The target is 60S ribosomal protein L23a, from Amniota.

Target sequence: MKMIEDKNTLVFIVDVKANKHQIKQAVKKLYDIDVAKVNTLIRPDGEKKVYVCLAPDSDALDVADKIGII

Starting minibinder: SPRMERVLRRLLREAKSDIERFIINVLISEVRSGRRSEREIVRNLIRLGTRVAKRNRDHGRIILRIIITLRREAGEVFDDELDRELRRLERLLQ

Predicted complex (target, then binder):
């Protein structure tokens, strides 16, 4: 499963009730990364797809290795 | 398994922090998807808790609480290796 859409974006699948602001703060704190923005999309199956866009200095592939749970 | 998902949904209702809610929401999605075994999900959670605890002990304790609840209430996936990793995390957070 790919957790990266391009070199600066991480992808998570979360429950539909997850709050975008809470996700941004949690990801920043948990992974010690600089989050530029968070975009979300509700899937037809009722799950939320979350795109976490990292700052330009960040390497999404390196971060993805650290967050293997996702 | 239905047991792990039920425990996780209860923990989500009881959650008190953004970090706790985010982690539980990811875990619920992982369990429902079946993309990874429950053992692998727990192993990754223990490893995340260890990394987080080295930077912020309070955040590490939030993750540890989730793991301990899973060990107690849905513990069939925990083998000797996972228990050793869990005890290591517990010692780190003493």
């Amino acid at each position: 499963m790919k957790m990266i859409e391009d070199k600066n974006t991480l992808v998570f699948i979360v429950d539909v009730k997850a709050n975008k602001h809470q996700i941004k703060q949690a990801v920043k704190k948990l992974y010690d990364i600089d989050v530029a923005k968070v975009n979300t999309l509700i899937r037809p199956d009722g799950e939320k797809k979350v795109y976490v866009c990292l700052a330009p200095d960040s390497d999404a592939l390196d971060v993805a290795d650290k967050i293997g749970i996702i | 398994s239905p047991r792990m998902e039920r425990v996780l949904r209860r923990l989500l209702r009881e959650a008190k922090s953004d970090i706790e809610r985010f982690i539980i929401n990811v875990l619920i999605s992982e369990v429902r998807s079946g993309r990874r075994s429950e053992r692998e999900i727990v192993r990754n959670l223990i490893r995340l808790g260890t990394r987080v605890a080295k930077r912020n002990r309070d955040h590490g304790r939030i993750i540890l609480r989730i793991i301990i609840t899973l060990r107690r209430e849905a513990g069939e996936v925990f083998d000797d290796e996972l228990d050793r990793e869990l005890r290591r995390l517990e010692r780190l957070l003493q």

The structures and effects described here are predictions from a structural model, and none has been verified by experiment.

The first candidate carries R21K and N25W, both in the binder's second helix. Arg21 only grazes the target's Gln22, while Asn25 rests against its Asp15 and Ala18. Predicted affinity is higher, and this becomes the current lead. Lys21 stays peripheral, but Trp25 spreads over the target's Val14, Asp15, Lys17, Ala18 and Ile23. The broad indole ring probably covers this loop better than a small amide can, although the two mutations are not tested separately.

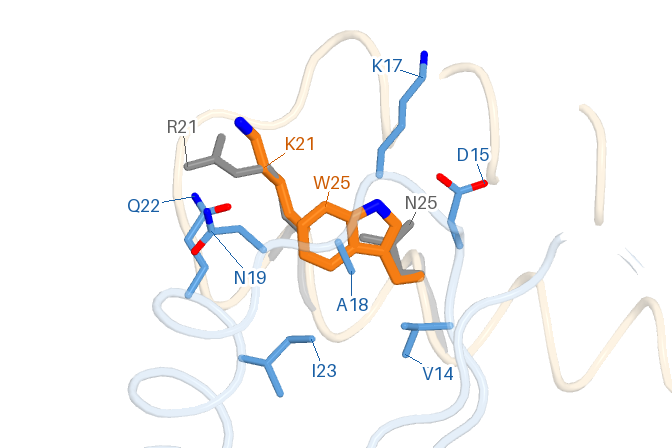
N25W and R21K near target residues Val14, Asp15, Lys17, Ala18 and Ile23, with old side chains in gray, new ones in orange and the target's residues in blue. The close-ups each come from a single predicted structure, whose polar contacts are dashed; the discussion ignores those that don't recur across predictions.

Next come D18S and N44K. The binder's Asp18 lies against the target's Gln22, and its Asn44, in the third helix, brushes the target's Gly68 and Ile69. The calculation disfavors the pair. The binder shifts on the target, leaving Ser18 without a lasting partner while Lys44 forms a salt bridge with the target's Asp59. The new charge pair apparently does not make up for the altered fit.

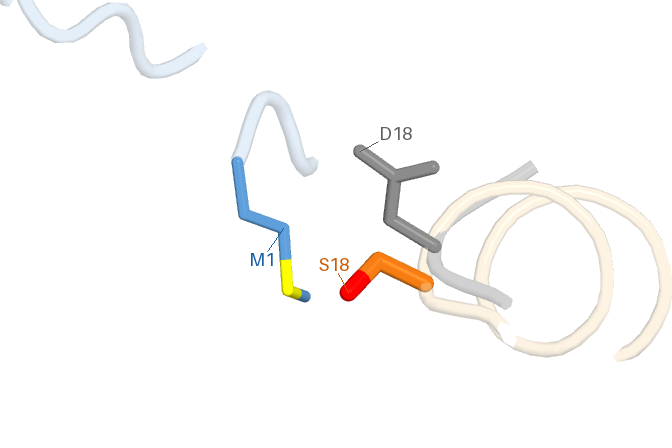
D18S with the target's Met1, the old binder overlaid on the new pose.

I41L changes a third-helix isoleucine that has no consistent contact with the target. Computed binding goes up sharply, and the mutation joins the current lead. Leu41 only skims the target's Ile70. Elsewhere, the binder's Ile63 now meets the target's Leu30, and its Arg35 comes near the like-charged target Arg43. These contacts hardly explain so large a gain; leucine may settle the binder's helices into a better arrangement.

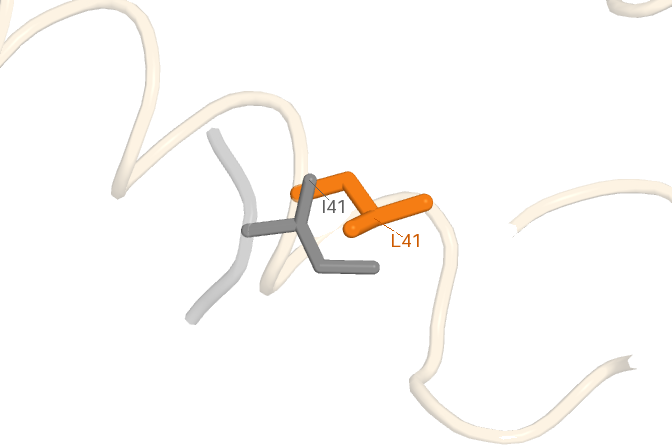
I41L, with no target residue close enough to be drawn.

I23V and E30D each shorten a side chain on the second helix. The binder's Ile23 sits against the target's Leu30 and Ile70, and its Glu30 just reaches the target's Met1. Together they are predicted to impair binding. Val23 keeps Leu30 but loses Ile70, Asp30 hydrogen-bonds to the Met1 backbone, and the binder's Arg35 loses a salt bridge with the target's Glu47. Either loss could contribute.

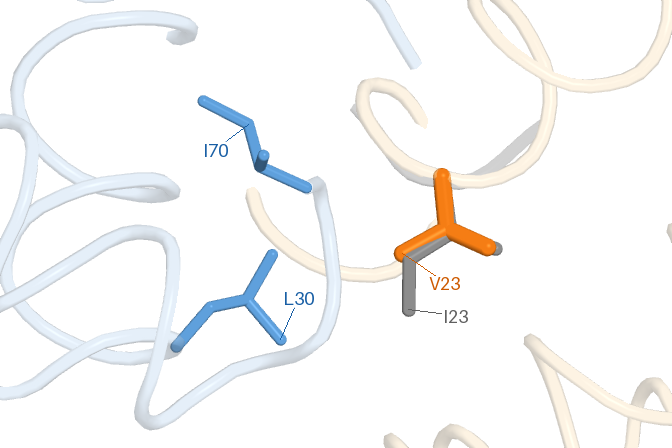
I23V beside the target's Leu30 and Ile70.

V26A trims a second-helix valine that presses on the target's Ile70. Predicted affinity is much lower. Ala26 still touches Ile70, and the binder's Arg36 even gains a hydrogen bond to the backbone of the target's Gly68. A lone methyl group probably leaves empty a nonpolar space that valine fills.

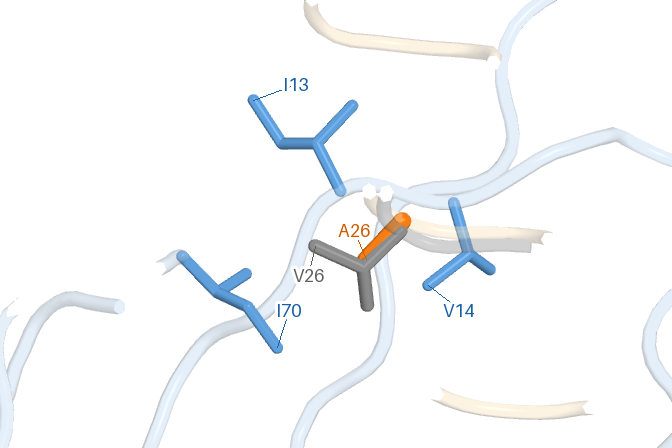
V26A among the target's Ile13, Val14 and Ile70.

Another candidate combines W25M with R35Y. In the current lead, Trp25 lies along the target's Asp15, Lys17, Ala18, Asn19 and Gln22, with a backbone-to-backbone hydrogen bond to Asp15. The binder's loop residue Arg35 touches the target's Ile13 and pairs with Glu47, though it is also near Arg43. This candidate is strongly disfavored, and the model cannot place it reliably on the target. Removing both a broad ring and a salt bridge may be too much, but their shares cannot be separated.

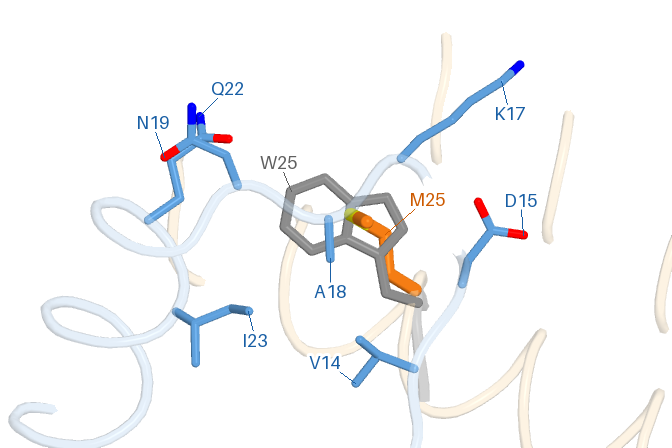
W25M overlaid on the earlier pose, near the target's Val14, Asp15, Lys17, Ala18, Asn19, Gln22 and Ile23.

D18N and F22Y alter positions a turn apart in the second helix. Asp18 now contacts the target's Gln25 and Ala26 and forms a salt bridge with its Lys29, while Phe22 nestles among the target's Phe12, Ile23, Ala26, Val27 and Leu30. Computed binding drops steeply, with no dependable placement of the binder. Plausibly, tyrosine's hydroxyl suits this greasy pocket poorly, and asparagine also gives up the charge that pairs with Lys29.

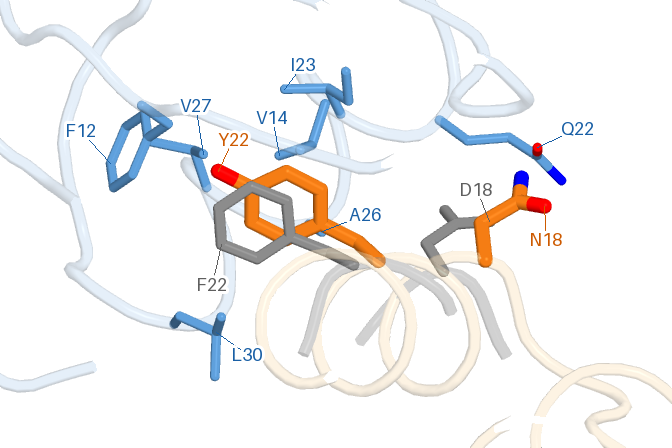
F22Y and D18N overlaid on the earlier pose, with the target's Phe12, Gln22, Ile23, Ala26, Val27 and Leu30.

L48K replaces a third-helix leucine that leans on the target's Tyr31 and Ile70. It is predicted to impair binding severely, and no convincing complex emerges. The likely cause is the cost of burying a charged amine against nonpolar side chains.

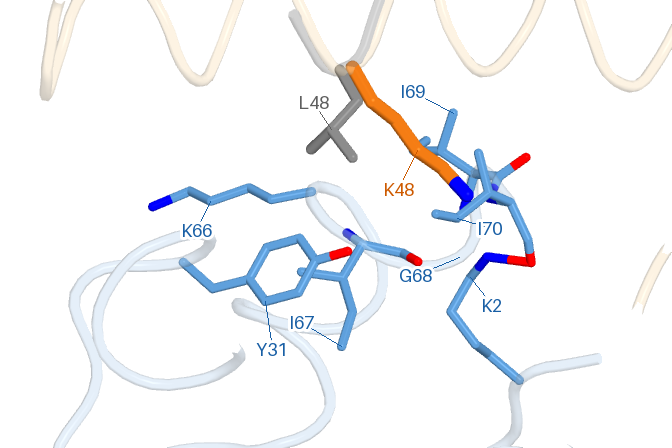
L48K overlaid on the earlier pose, near the target's Tyr31 and its Lys66 to Ile70 stretch.

V26E puts an acid in place of the binder valine that meets the target's Ile70. The calculation disfavors it heavily. Glu26 instead lies against the target's Phe12 and hydrogen-bonds to the Ile13 backbone. The binder's Arg9 loses its salt bridge with the target's Asp15, and its Asp18 comes away from the target's Gln25 and Ala26. Taken with the alanine result, this suggests that the site needs both valine's bulk and its nonpolar character.

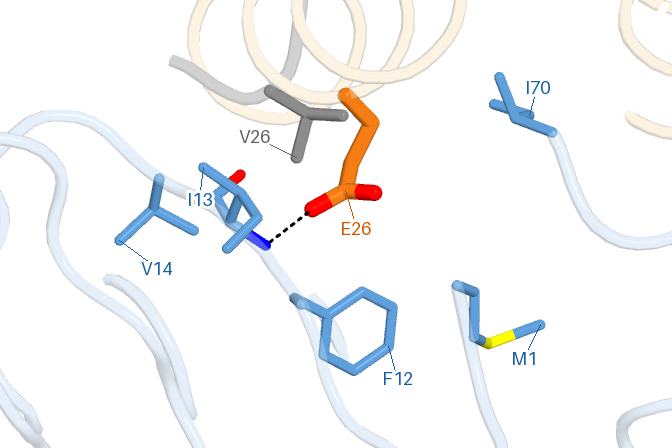
V26E with the target's Met1, Phe12, Ile13, Val14 and Ile70.

I19A and E30V are tried together. The binder's Ile19 rests on the target's Lys29 and Leu30, whereas its Glu30 has only that faint contact with Met1. Predicted affinity falls a long way, and the binder's position becomes uncertain. Stripping the hydrophobic contact at position 19 is a reasonable suspect, though Val30 may share the blame.

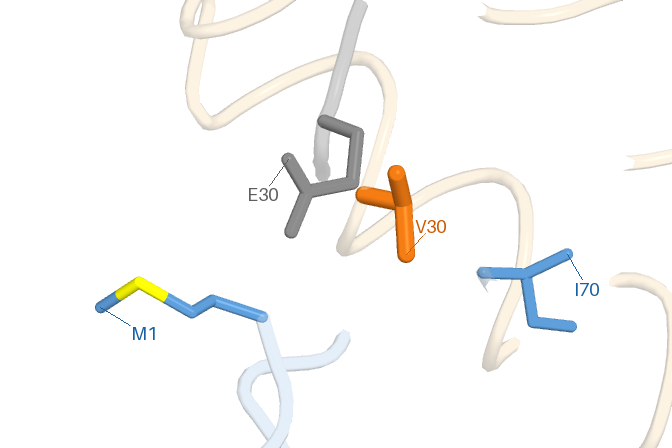
E30V overlaid on the earlier pose, near the target's Met1 and Ile70.

The next pair is R32M and H59Y. Arg32, in the binder's second helix, forms a salt bridge with the target's Glu47, and His59, in the fourth, lies against the target's Lys29. Computed binding is essentially unchanged, so the current lead stays. Met32 has no regular partner, and Tyr59 keeps the Lys29 contact. The salt bridge seems dispensable, unless tyrosine offsets its loss.

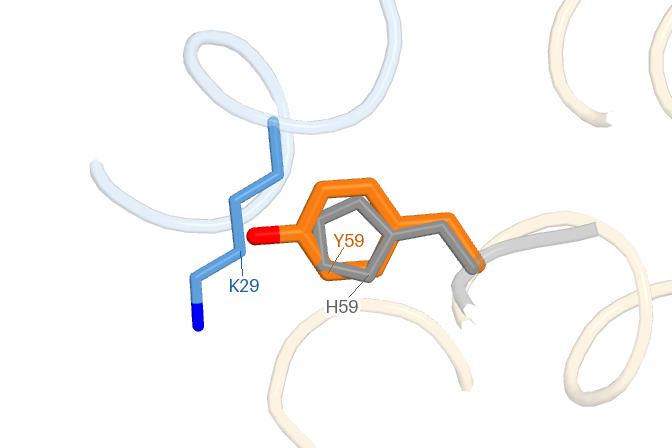
H59Y next to the target's Lys29.

D18N now appears alone, changing the aspartate that touches the target's Gln25 and Ala26 and pairs with Lys29. Predicted affinity is lower. Asn18 hydrogen-bonds to the target's Gln22 and keeps Ala26, but the salt bridge is gone. The binder's Ile19 trades the target's Leu30 for Ala26, its Ile63 also leaves Leu30, and its Leu48 leaves the target's Tyr31. The negative charge probably helps hold the binder in register. This decline is milder than with F22Y included, which implicates the tyrosine in that earlier result.

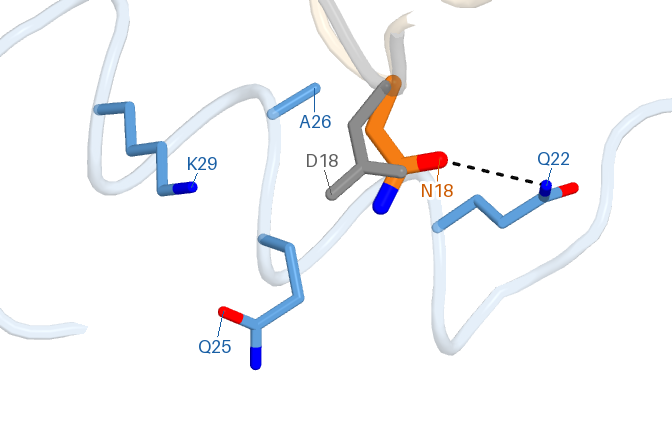
D18N with the target's Gln22, Gln25, Ala26 and Lys29.

L48F brings an aromatic ring to the binder position where leucine touches the target's Tyr31 and Ile70. The calculation favors it, and it is carried into the current lead. Phe48 gives up Tyr31 but covers the target's Leu30 and its tail, from Ile67 through Ile70. Other contacts adjust: the binder's Asp18 gains a hydrogen bond to the target's Gln22, while its Arg51 loses one to the backbone of the target's Lys66. The flat ring likely fills this hydrophobic patch more fully than leucine does.

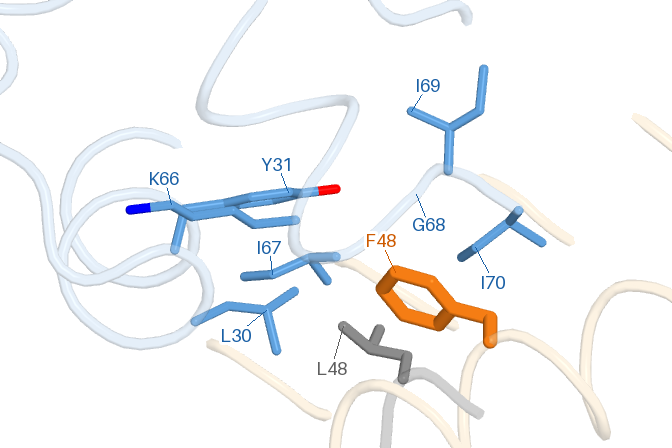
L48F among the target's Leu30, Tyr31 and Lys66 to Ile70.

F22M swaps out the binder ring seated among the target's Phe12, Ile23, Ala26, Val27 and Leu30. Computed binding goes down substantially. Met22 retains only Ile23 and Ala26, and the binder's His59 slips off the target's Lys29. Being nonpolar is evidently not enough here: the pocket seems to suit a rigid ring with no polar group.

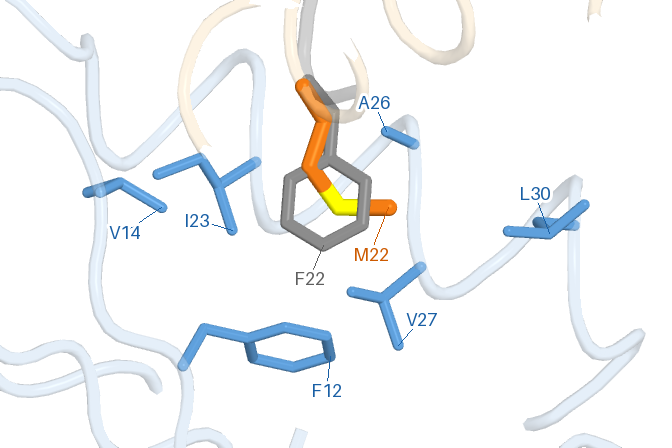
F22M with the target's Phe12, Val14, Ile23, Ala26, Val27 and Leu30.

L27M changes a second-helix leucine in only marginal contact with the target's Ile70. Predicted affinity holds about level, and the mutation is not kept. Met27 makes no persistent contact, and the binder's Arg36 loses its hydrogen bond to the Ile70 backbone. Neither interaction appears to carry much weight.

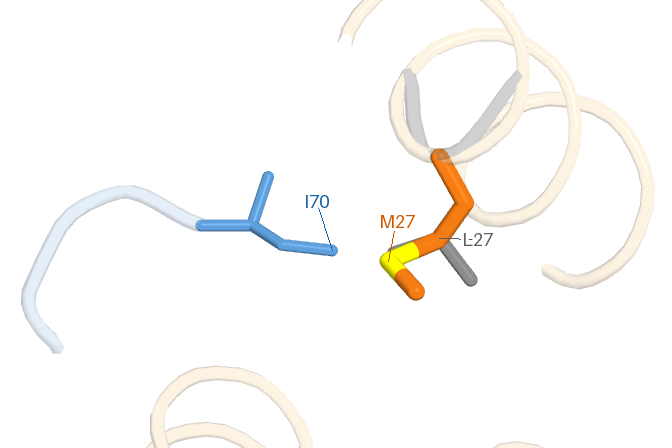
L27M near the target's Ile70.

F48W enlarges the binder ring that spans the target's Leu30 and Ile67 through Ile70. It is predicted to impair binding greatly. Trp48 hydrogen-bonds to the target's Tyr31 but keeps only Ile69 from the old patch, and the binder's His59 again leaves Lys29. The indole is probably too large to sit where phenylalanine does.

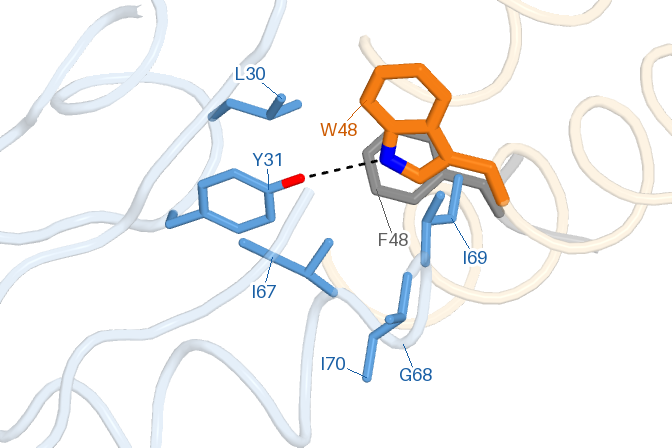
F48W with the target's Leu30, Tyr31 and Ile67 to Ile70.

R9T and F48T introduce a pair of threonines. Arg9, on the binder's first helix, forms a salt bridge with the target's Asp15, while Phe48 covers Leu30 and the target's tail. The candidate is strongly disfavored. Thr9 has no stable contact, and Thr48 scarcely reaches Ile67 and Ile70. The binder's Arg32 takes over the pairing with Asp15, so the uncovered hydrophobic patch may be the greater cost, though neither mutation is isolated.

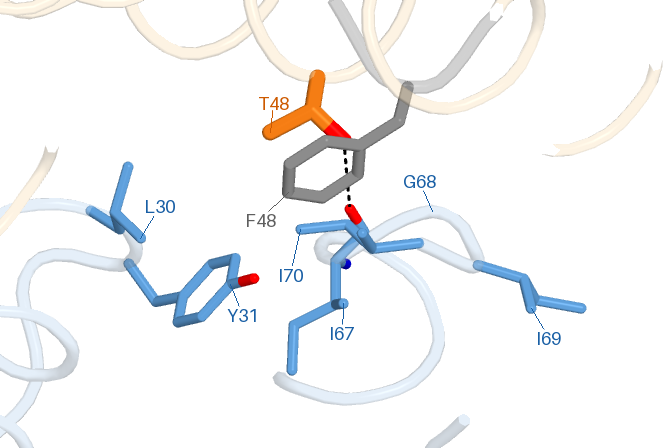
F48T with the target's Leu30, Tyr31 and Ile67 to Ile70.

I19L exchanges one isomer for another where the binder's isoleucine contacts the target's Ala26, Lys29 and Leu30. Predicted affinity is far lower. Leu19 holds only Leu30, and the neighboring Asp18 loses the target's Gln25 and Ala26 along with its salt bridge to Lys29. Isoleucine's branch near the backbone, which alanine also lacks, likely keeps this end of the helix seated.

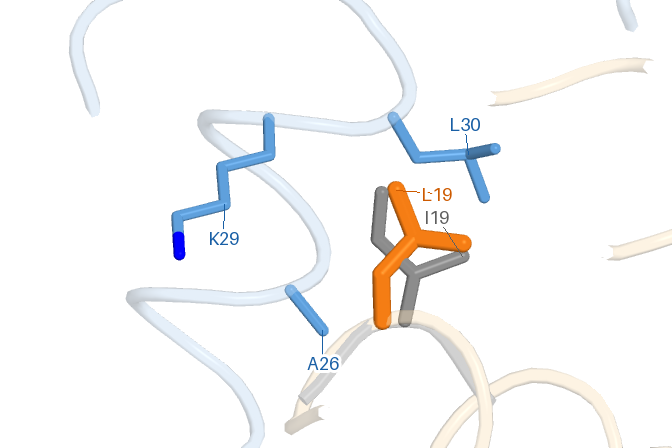
I19L beside the target's Ala26, Lys29 and Leu30.

R51K keeps the positive charge at a third-helix position that rests on the target's Ile67. Computed binding stays about the same, and the current lead is retained. Lys51 makes only glancing contacts from the target's Asp65 through Gly68, suggesting that arginine's closer fit adds little.

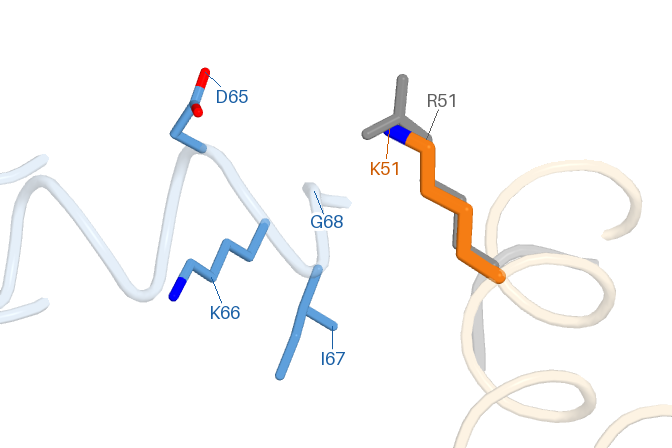
R51K near the target's Asp65, Lys66, Ile67 and Gly68.

The best design overall carries R21K, N25W, I41L and L48F. Its predicted affinity is far higher than that of the starting design, and the model is confident in its interface.

Final minibinder: SPRMERVLRRLLREAKSDIEKFIIWVLISEVRSGRRSERELVRNLIRFGTRVAKRNRDHGRIILRIIITLRREAGEVFDDELDRELRRLERLLQ

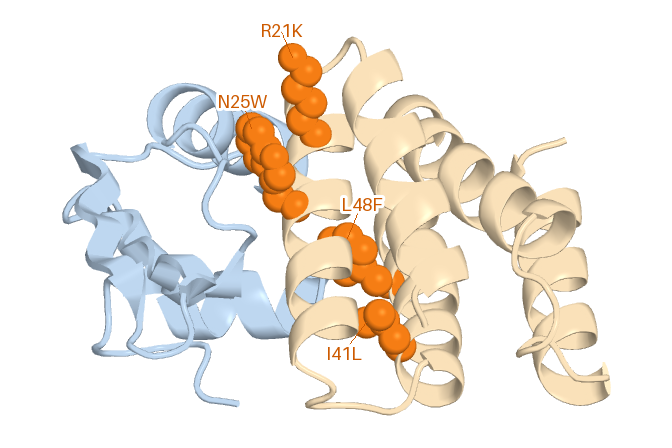
The whole final complex, with the target in pale blue, the binder in pale orange and the side chains that differ from the start as orange spheres.

For this target, the predictions favor closely fitted hydrophobic side chains on the binder's second and third helices. Phe22 fills the pocket around the target's Phe12, Val27 and Leu30. Ile19 sits on the target's Ala26, Lys29 and Leu30, Val26 meets its Ile70, and Phe48 covers its Leu30 and tail. Leucine is preferred to isoleucine at binder position 41, probably for indirect reasons. Trp25 along the target's Asp15 loop and Ile23 against its Ile70 also look useful, though both are tested only alongside other mutations.

Among the binder's charges, the best supported is Asp18, opposite the target's Lys29, while positions 27, 32, 51 and 59 appear to tolerate the changes tried. The predictions argue against charges at binder positions 26 and 48, smaller side chains in the hydrophobic core, tryptophan at 48, methionine or probably tyrosine at 22, and even leucine at 19. They give little reason to trade snug nonpolar packing for a new hydrogen bond.